Client: An isoleucine on one of my target's helices lies against the sheet of my 89-residue minibinder. The target is the thioredoxin-dependent peroxiredoxin from Mesoplasma lactucae ATCC 49193.

Target sequence: MAKVLTDLNVKELSGTNGLVVFFYPRANAGPCSIEVNVFNHKLPDIQALGYNVVGVSLDDVKTNEEFAKKEGLNYDLVADHDQKVTKKFNDLGAFDIDGKHIPIAERTTYILDKDGNIQVTLKDVQPITAATDVIKAIEGIKK

Starting binder: QPPDELFVFQIEVRGITVTVMLKTLPDNRVIIRTASLEEGDREAEVTLTREQRERMVRYARERRYRDALRVVVERARERGSSEFDFLLQ

Consultant: That is the target's Ile34. Every structure and binding outcome here comes from a computer prediction, and none from a laboratory measurement. Each mutant is compared with the working design, the best so far, initially your starting binder.

Client: Binder Leu6, on the first strand, rests against the target's Asn37, Val38 and His41. How does L6T affect binding strength?

Consultant: Predicted binding strength decreases sharply. The mutant has no reliable placement on the target. Threonine is shorter and more polar, and probably cannot cover the surface that leucine does.

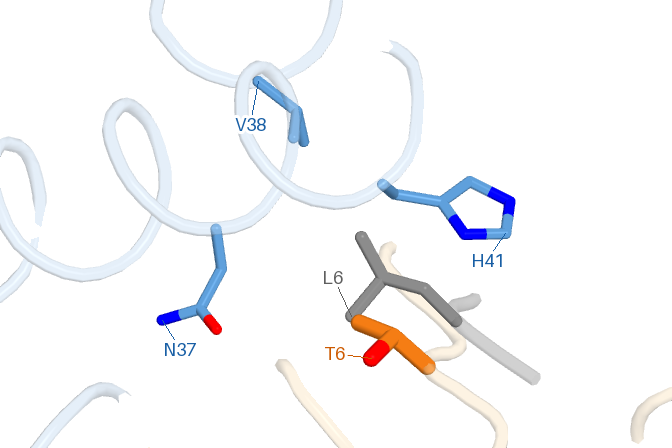
L6T beside target Asn37, Val38 and His41, with the old side chain gray, the new one orange and target residues blue. Each close-up shows one of several predicted models, with close polar atoms joined by dashes; the text follows the consensus of the predictions, so the two can differ.

Client: Binder Asp4 sits in a loop, with no lasting target contact. Does D4V make this a better binder?

Consultant: No, it is predicted to be about the same. Valine only grazes the target's His41, probably burying too little surface to matter. Asp4 stays.

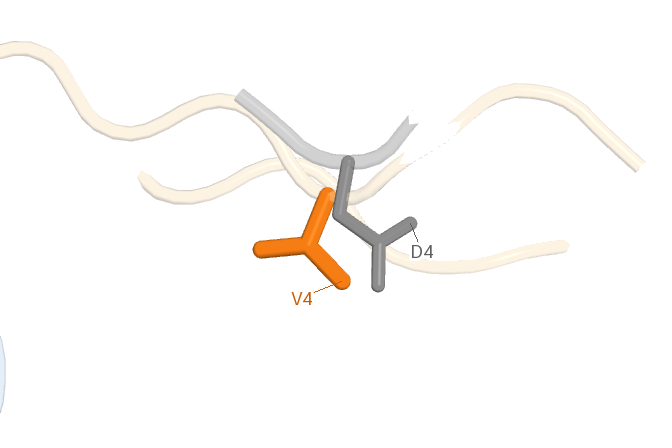
D4V, with no target residue near enough to show.

Client: On the second strand, binder Met21 lies against target Ile34 and Asn37. Does M21R compromise binding relative to the working design?

Consultant: Yes, severely, according to the prediction, and no dependable complex emerges. A likely reason is that arginine brings extra bulk and a charge to a spot where a slim, nonpolar chain covers Ile34.

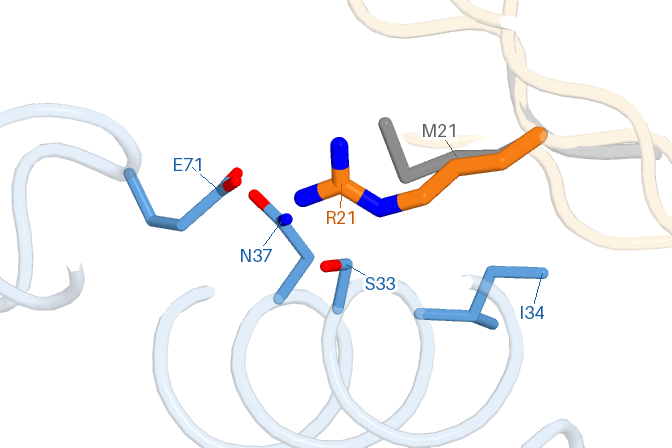
M21R laid onto the working design's pose, with target Ser33, Ile34, Asn37 and Glu71.

Client: Binder Lys23, on the same strand, hydrogen-bonds to target Asn37 and the backbone of Glu71. Is binding preserved in the K23E mutant?

Consultant: No, predicted binding is greatly reduced, and the binder's position becomes uncertain. Glutamate cannot donate those hydrogen bonds, and its negative charge may also be repelled by Glu71.

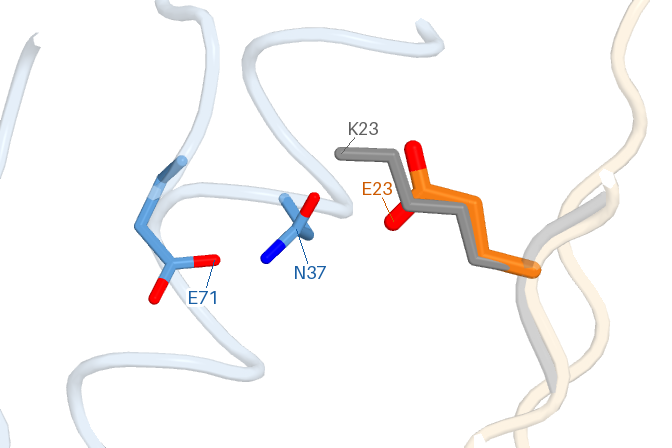
K23E superimposed on the working design's pose, with target Asn37 and Glu71.

Client: Binder Asp41, on the fourth strand, sits against target Gly30 and hydrogen-bonds to its backbone. What is the impact of D41M?

Consultant: Modelled binding strength decreases. Methionine still meets Gly30, but the hydrogen bond is gone. Binder Val8, Met21 and Ala35 also lose their respective contacts with target Val38, Ile34 and Pro31, which suggests that the bond helps seat the whole sheet.

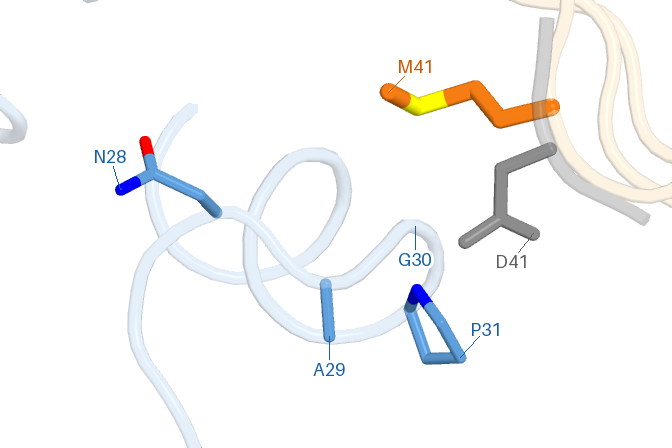
D41M beside target Asn28, Ala29, Gly30 and Pro31.

Client: Back at binder Met21, over target Ile34 and Asn37, does M21F make a better binder?

Consultant: No, a far worse one in the prediction, with no trustworthy bound arrangement. Being nonpolar is apparently not enough here. A rigid ring probably cannot follow the surface as methionine's slender, flexible chain does.

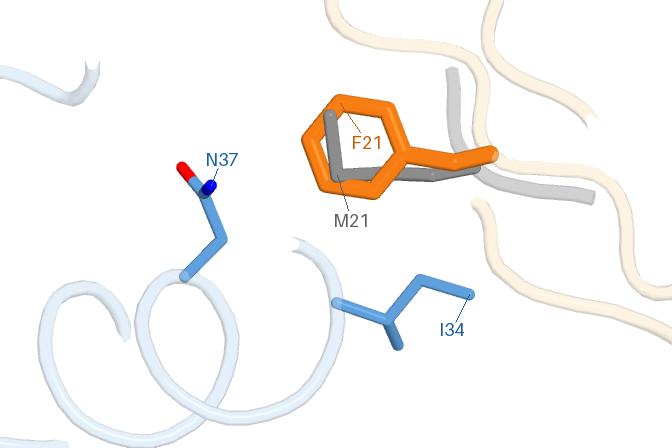
M21F beside target Ile34 and Asn37.

Client: Binder Gln10, on the first strand, leans on target Ile128. Does Q10L compromise binding?

Consultant: Yes, computed binding suffers badly. Leucine only brushes Ile128. Although it looks a natural partner for isoleucine, its shorter, branched chain may lack glutamine's reach. That small change in contact does not fully explain so large a loss.

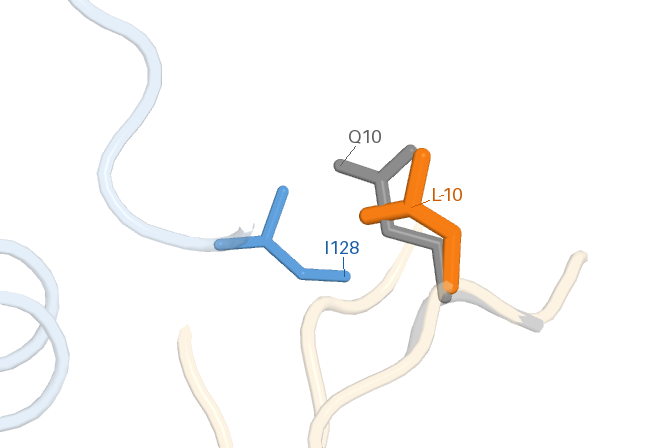
Q10L beside target Ile128.

Client: L6F puts a ring where binder Leu6 meets target Asn37, Val38 and His41. Is binding preserved?

Consultant: No, it is predicted to be reduced. Phenylalanine keeps those partners, but binder Val8 loses target Val38, and binder Met21 loses target Ile34. The larger side chain may prop the neighbouring sheet away from the helix.

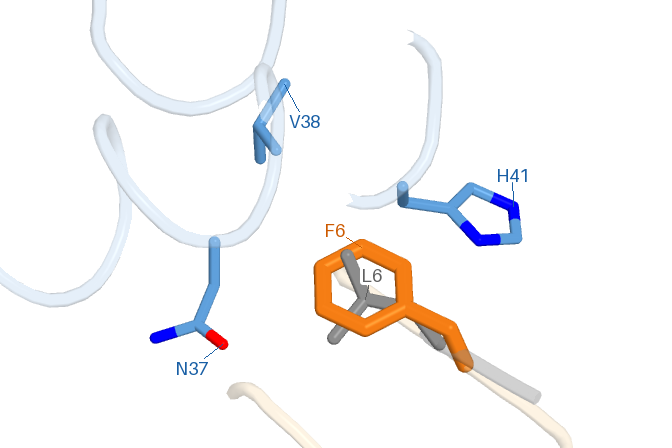
L6F beside target Asn37, Val38 and His41.

Client: D41L replaces the binder aspartate that bonds to the backbone of target Gly30. What happens to binding strength?

Consultant: It is expected to fall steeply. Leucine merely skims target Asn28 and Gly30. Binder Ala35 comes away from target Gly30 and Pro31, and binder Met21 from Ile34. Leucine's side chain cannot make the hydrogen bond, and its branching may be harder to accommodate than methionine.

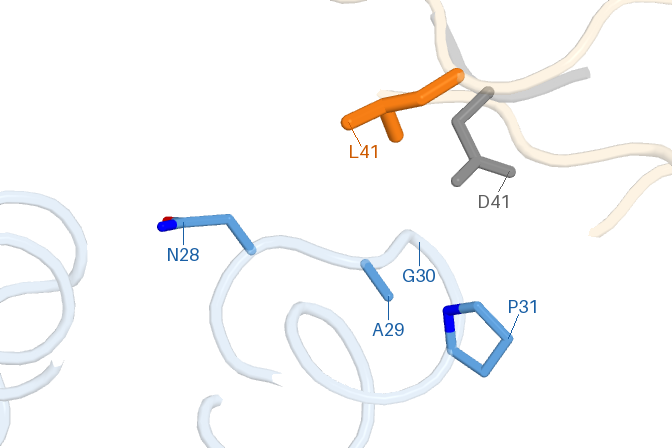
D41L beside target Asn28, Ala29, Gly30 and Pro31.

Client: What about L6N, where the binder's leucine covers target Asn37, Val38 and His41? Does that make a better binder?

Consultant: No, the prediction is for a much worse one, without a settled position on the target. Asparagine is roughly leucine's shape but polar. Taken with threonine and phenylalanine, this suggests that the position needs both a nonpolar surface and the size of leucine.

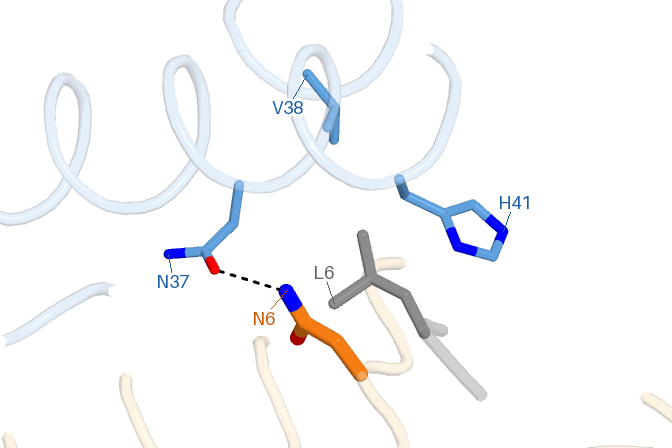
L6N beside target Asn37, Val38 and His41.

Client: Binder Thr19, on the second strand, touches target Ile34. Does T19S compromise binding?

Consultant: No, predicted binding roughly matches the working design. Serine makes only glancing contact with target Ile34 and Ile128, so threonine's extra methyl group seems to contribute little. The replacement is not carried forward.

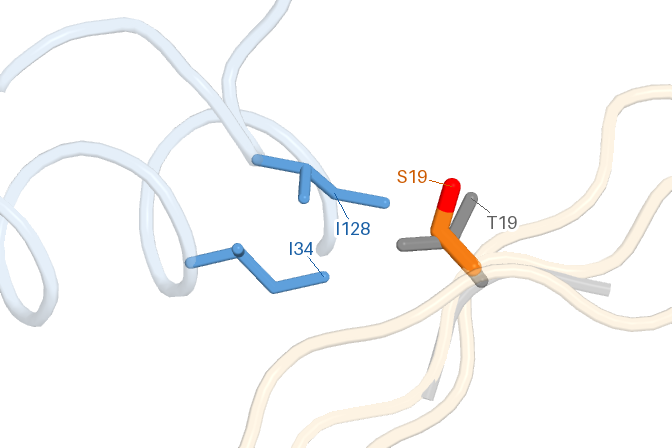
T19S beside target Ile34 and Ile128.

Client: Is binding preserved with D41R, at the binder aspartate that rests on target Gly30 and bonds to its backbone?

Consultant: No, modelled binding drops heavily, and the mutant cannot be placed with any certainty. Arginine is long and donates hydrogen bonds, whereas aspartate is short and accepts them. All three replacements here point to a need for a compact acceptor where glycine leaves the target's backbone accessible.

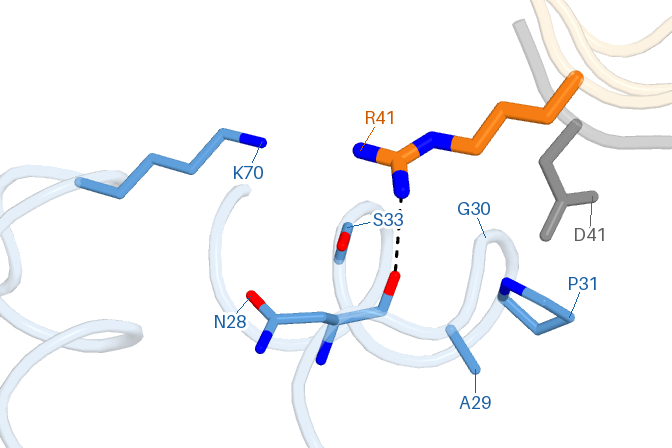
D41R beside target Asn28, Ala29, Gly30, Pro31, Ser33 and Lys70.

Client: Returning to binder Thr19 and its contact with target Ile34, how does T19M affect binding strength?

Consultant: Predicted binding strength increases. Methionine reaches target Pro31, Pro127 and Ile128. Its longer, flexible chain probably covers a nonpolar patch that threonine and serine are too short to use well. T19M joins the working design.

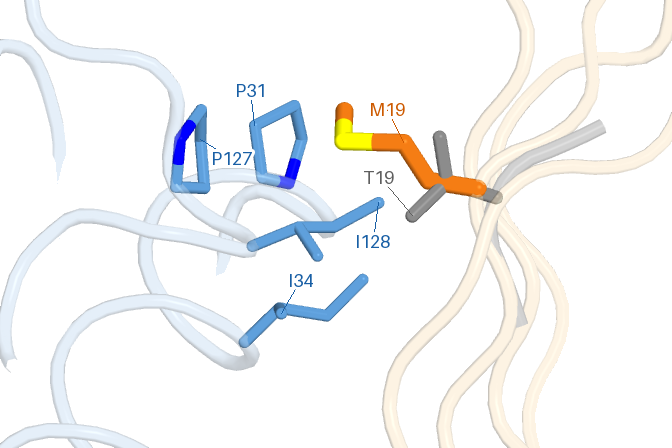
T19M beside target Pro31, Ile34, Pro127 and Ile128.

Client: In that design, binder Arg33 on the third strand lies against target Ser33 and Ile34. It forms a salt bridge with Glu71, close to the target's positively charged Lys70. Does R33K make a better binder?

Consultant: Yes, it is predicted to. Lysine keeps those contacts, still near Lys70, and adds a hydrogen bond to Ser33. Binder Met19 trades target Pro31 for Ile34, while binder Glu43 comes near the like charge of Glu71. The slimmer side chain may fit more closely. The new bond alone is a doubtful explanation, since Arg33 also bonds to Ser33 in the D4V mutant without a clear benefit. R33K is carried forward.

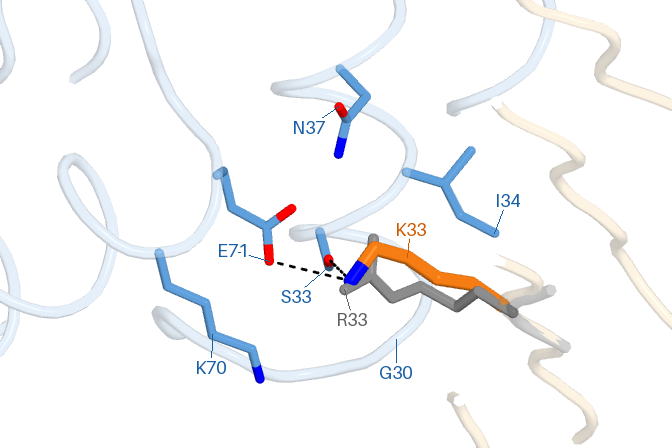
R33K beside target Gly30, Ser33, Ile34, Asn37, Lys70 and Glu71.

Client: With both replacements in place, the binder's loop residue Asp4 just brushes target His41. Does D4V compromise binding now?

Consultant: No, computed binding is about level with the working design. Valine touches His41 just as lightly, so this position seems too peripheral for the swap to count. Asp4 is retained.

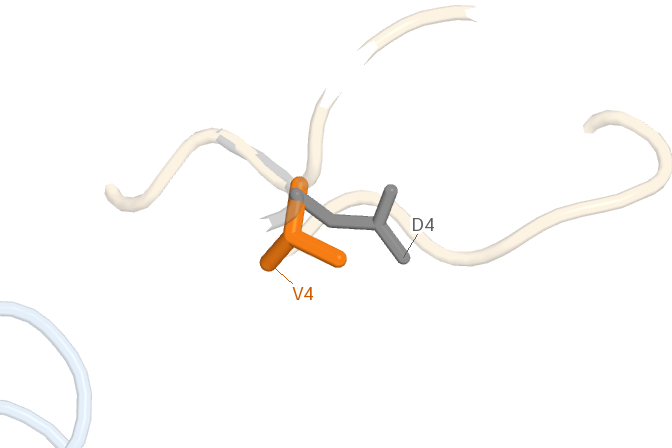
D4V in the updated working design, with no target residue close enough to draw.

Client: Binder Glu43, on the fourth strand, forms a salt bridge with target Lys70 but also sits near the negative Glu71. Is binding preserved in the E43F mutant?

Consultant: No, predicted binding is reduced. Phenylalanine finds no stable target contact. Binder Lys33 is no longer close to Lys70, but relief from like charges apparently does not make up for the lost salt bridge. Glu43 stays.

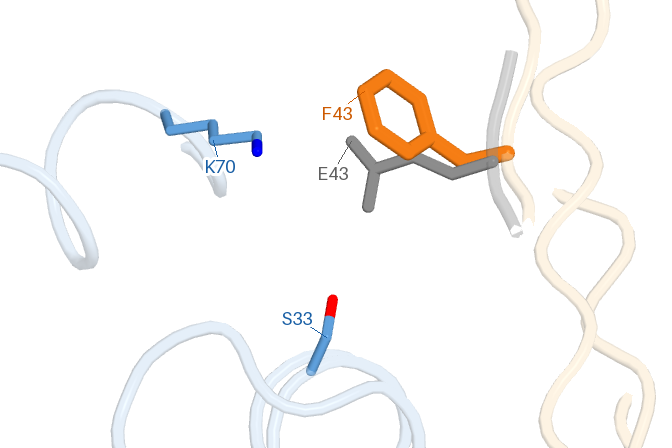
E43F beside target Ser33 and Lys70.

Client: Which design is best overall?

Consultant: The one carrying T19M and R33K. It is predicted to bind far better than the starting binder, and its interface is modelled with confidence.

Final binder: QPPDELFVFQIEVRGITVMVMLKTLPDNRVIIKTASLEEGDREAEVTLTREQRERMVRYARERRYRDALRVVVERARERGSSEFDFLLQ

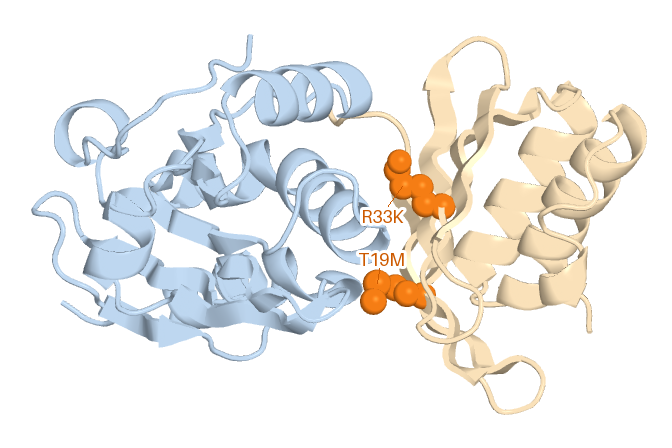
The whole final complex, with the target pale blue, the binder pale orange and the side chains from T19M and R33K as orange spheres.

Client: So what does this target want from a binder?

Consultant: The predictions favor a sheet with closely fitted nonpolar side chains around target Ile34. Binder Met21 covers Ile34 and Asn37, and a long, flexible Met19 spans Ile34, Pro127 and Ile128. Binder Leu6 suits target Val38 and His41, and Gln10 is preferred to leucine against Ile128. Binder Val8 meets Val38 and Ile128, and Ala35 meets Gly30 and Pro31, though neither is tested by a replacement.

Around that core, they favor specific polar partners. On the binder, that means a short acceptor, Asp41, for the backbone of Gly30, and a donor, Lys23, for Asn37. It also means Lys33 for the target's Ser33 and Glu71, and an acidic Glu43 for its Lys70.

They argue against polar or bulky side chains at binder position 6, arginine or a rigid ring at 21, a reversed charge at 23, and giving up the acids at 41 and 43. Added nonpolar surface is favored at position 19, where it reaches a nonpolar patch, and disfavored where it costs a hydrogen bond or salt bridge.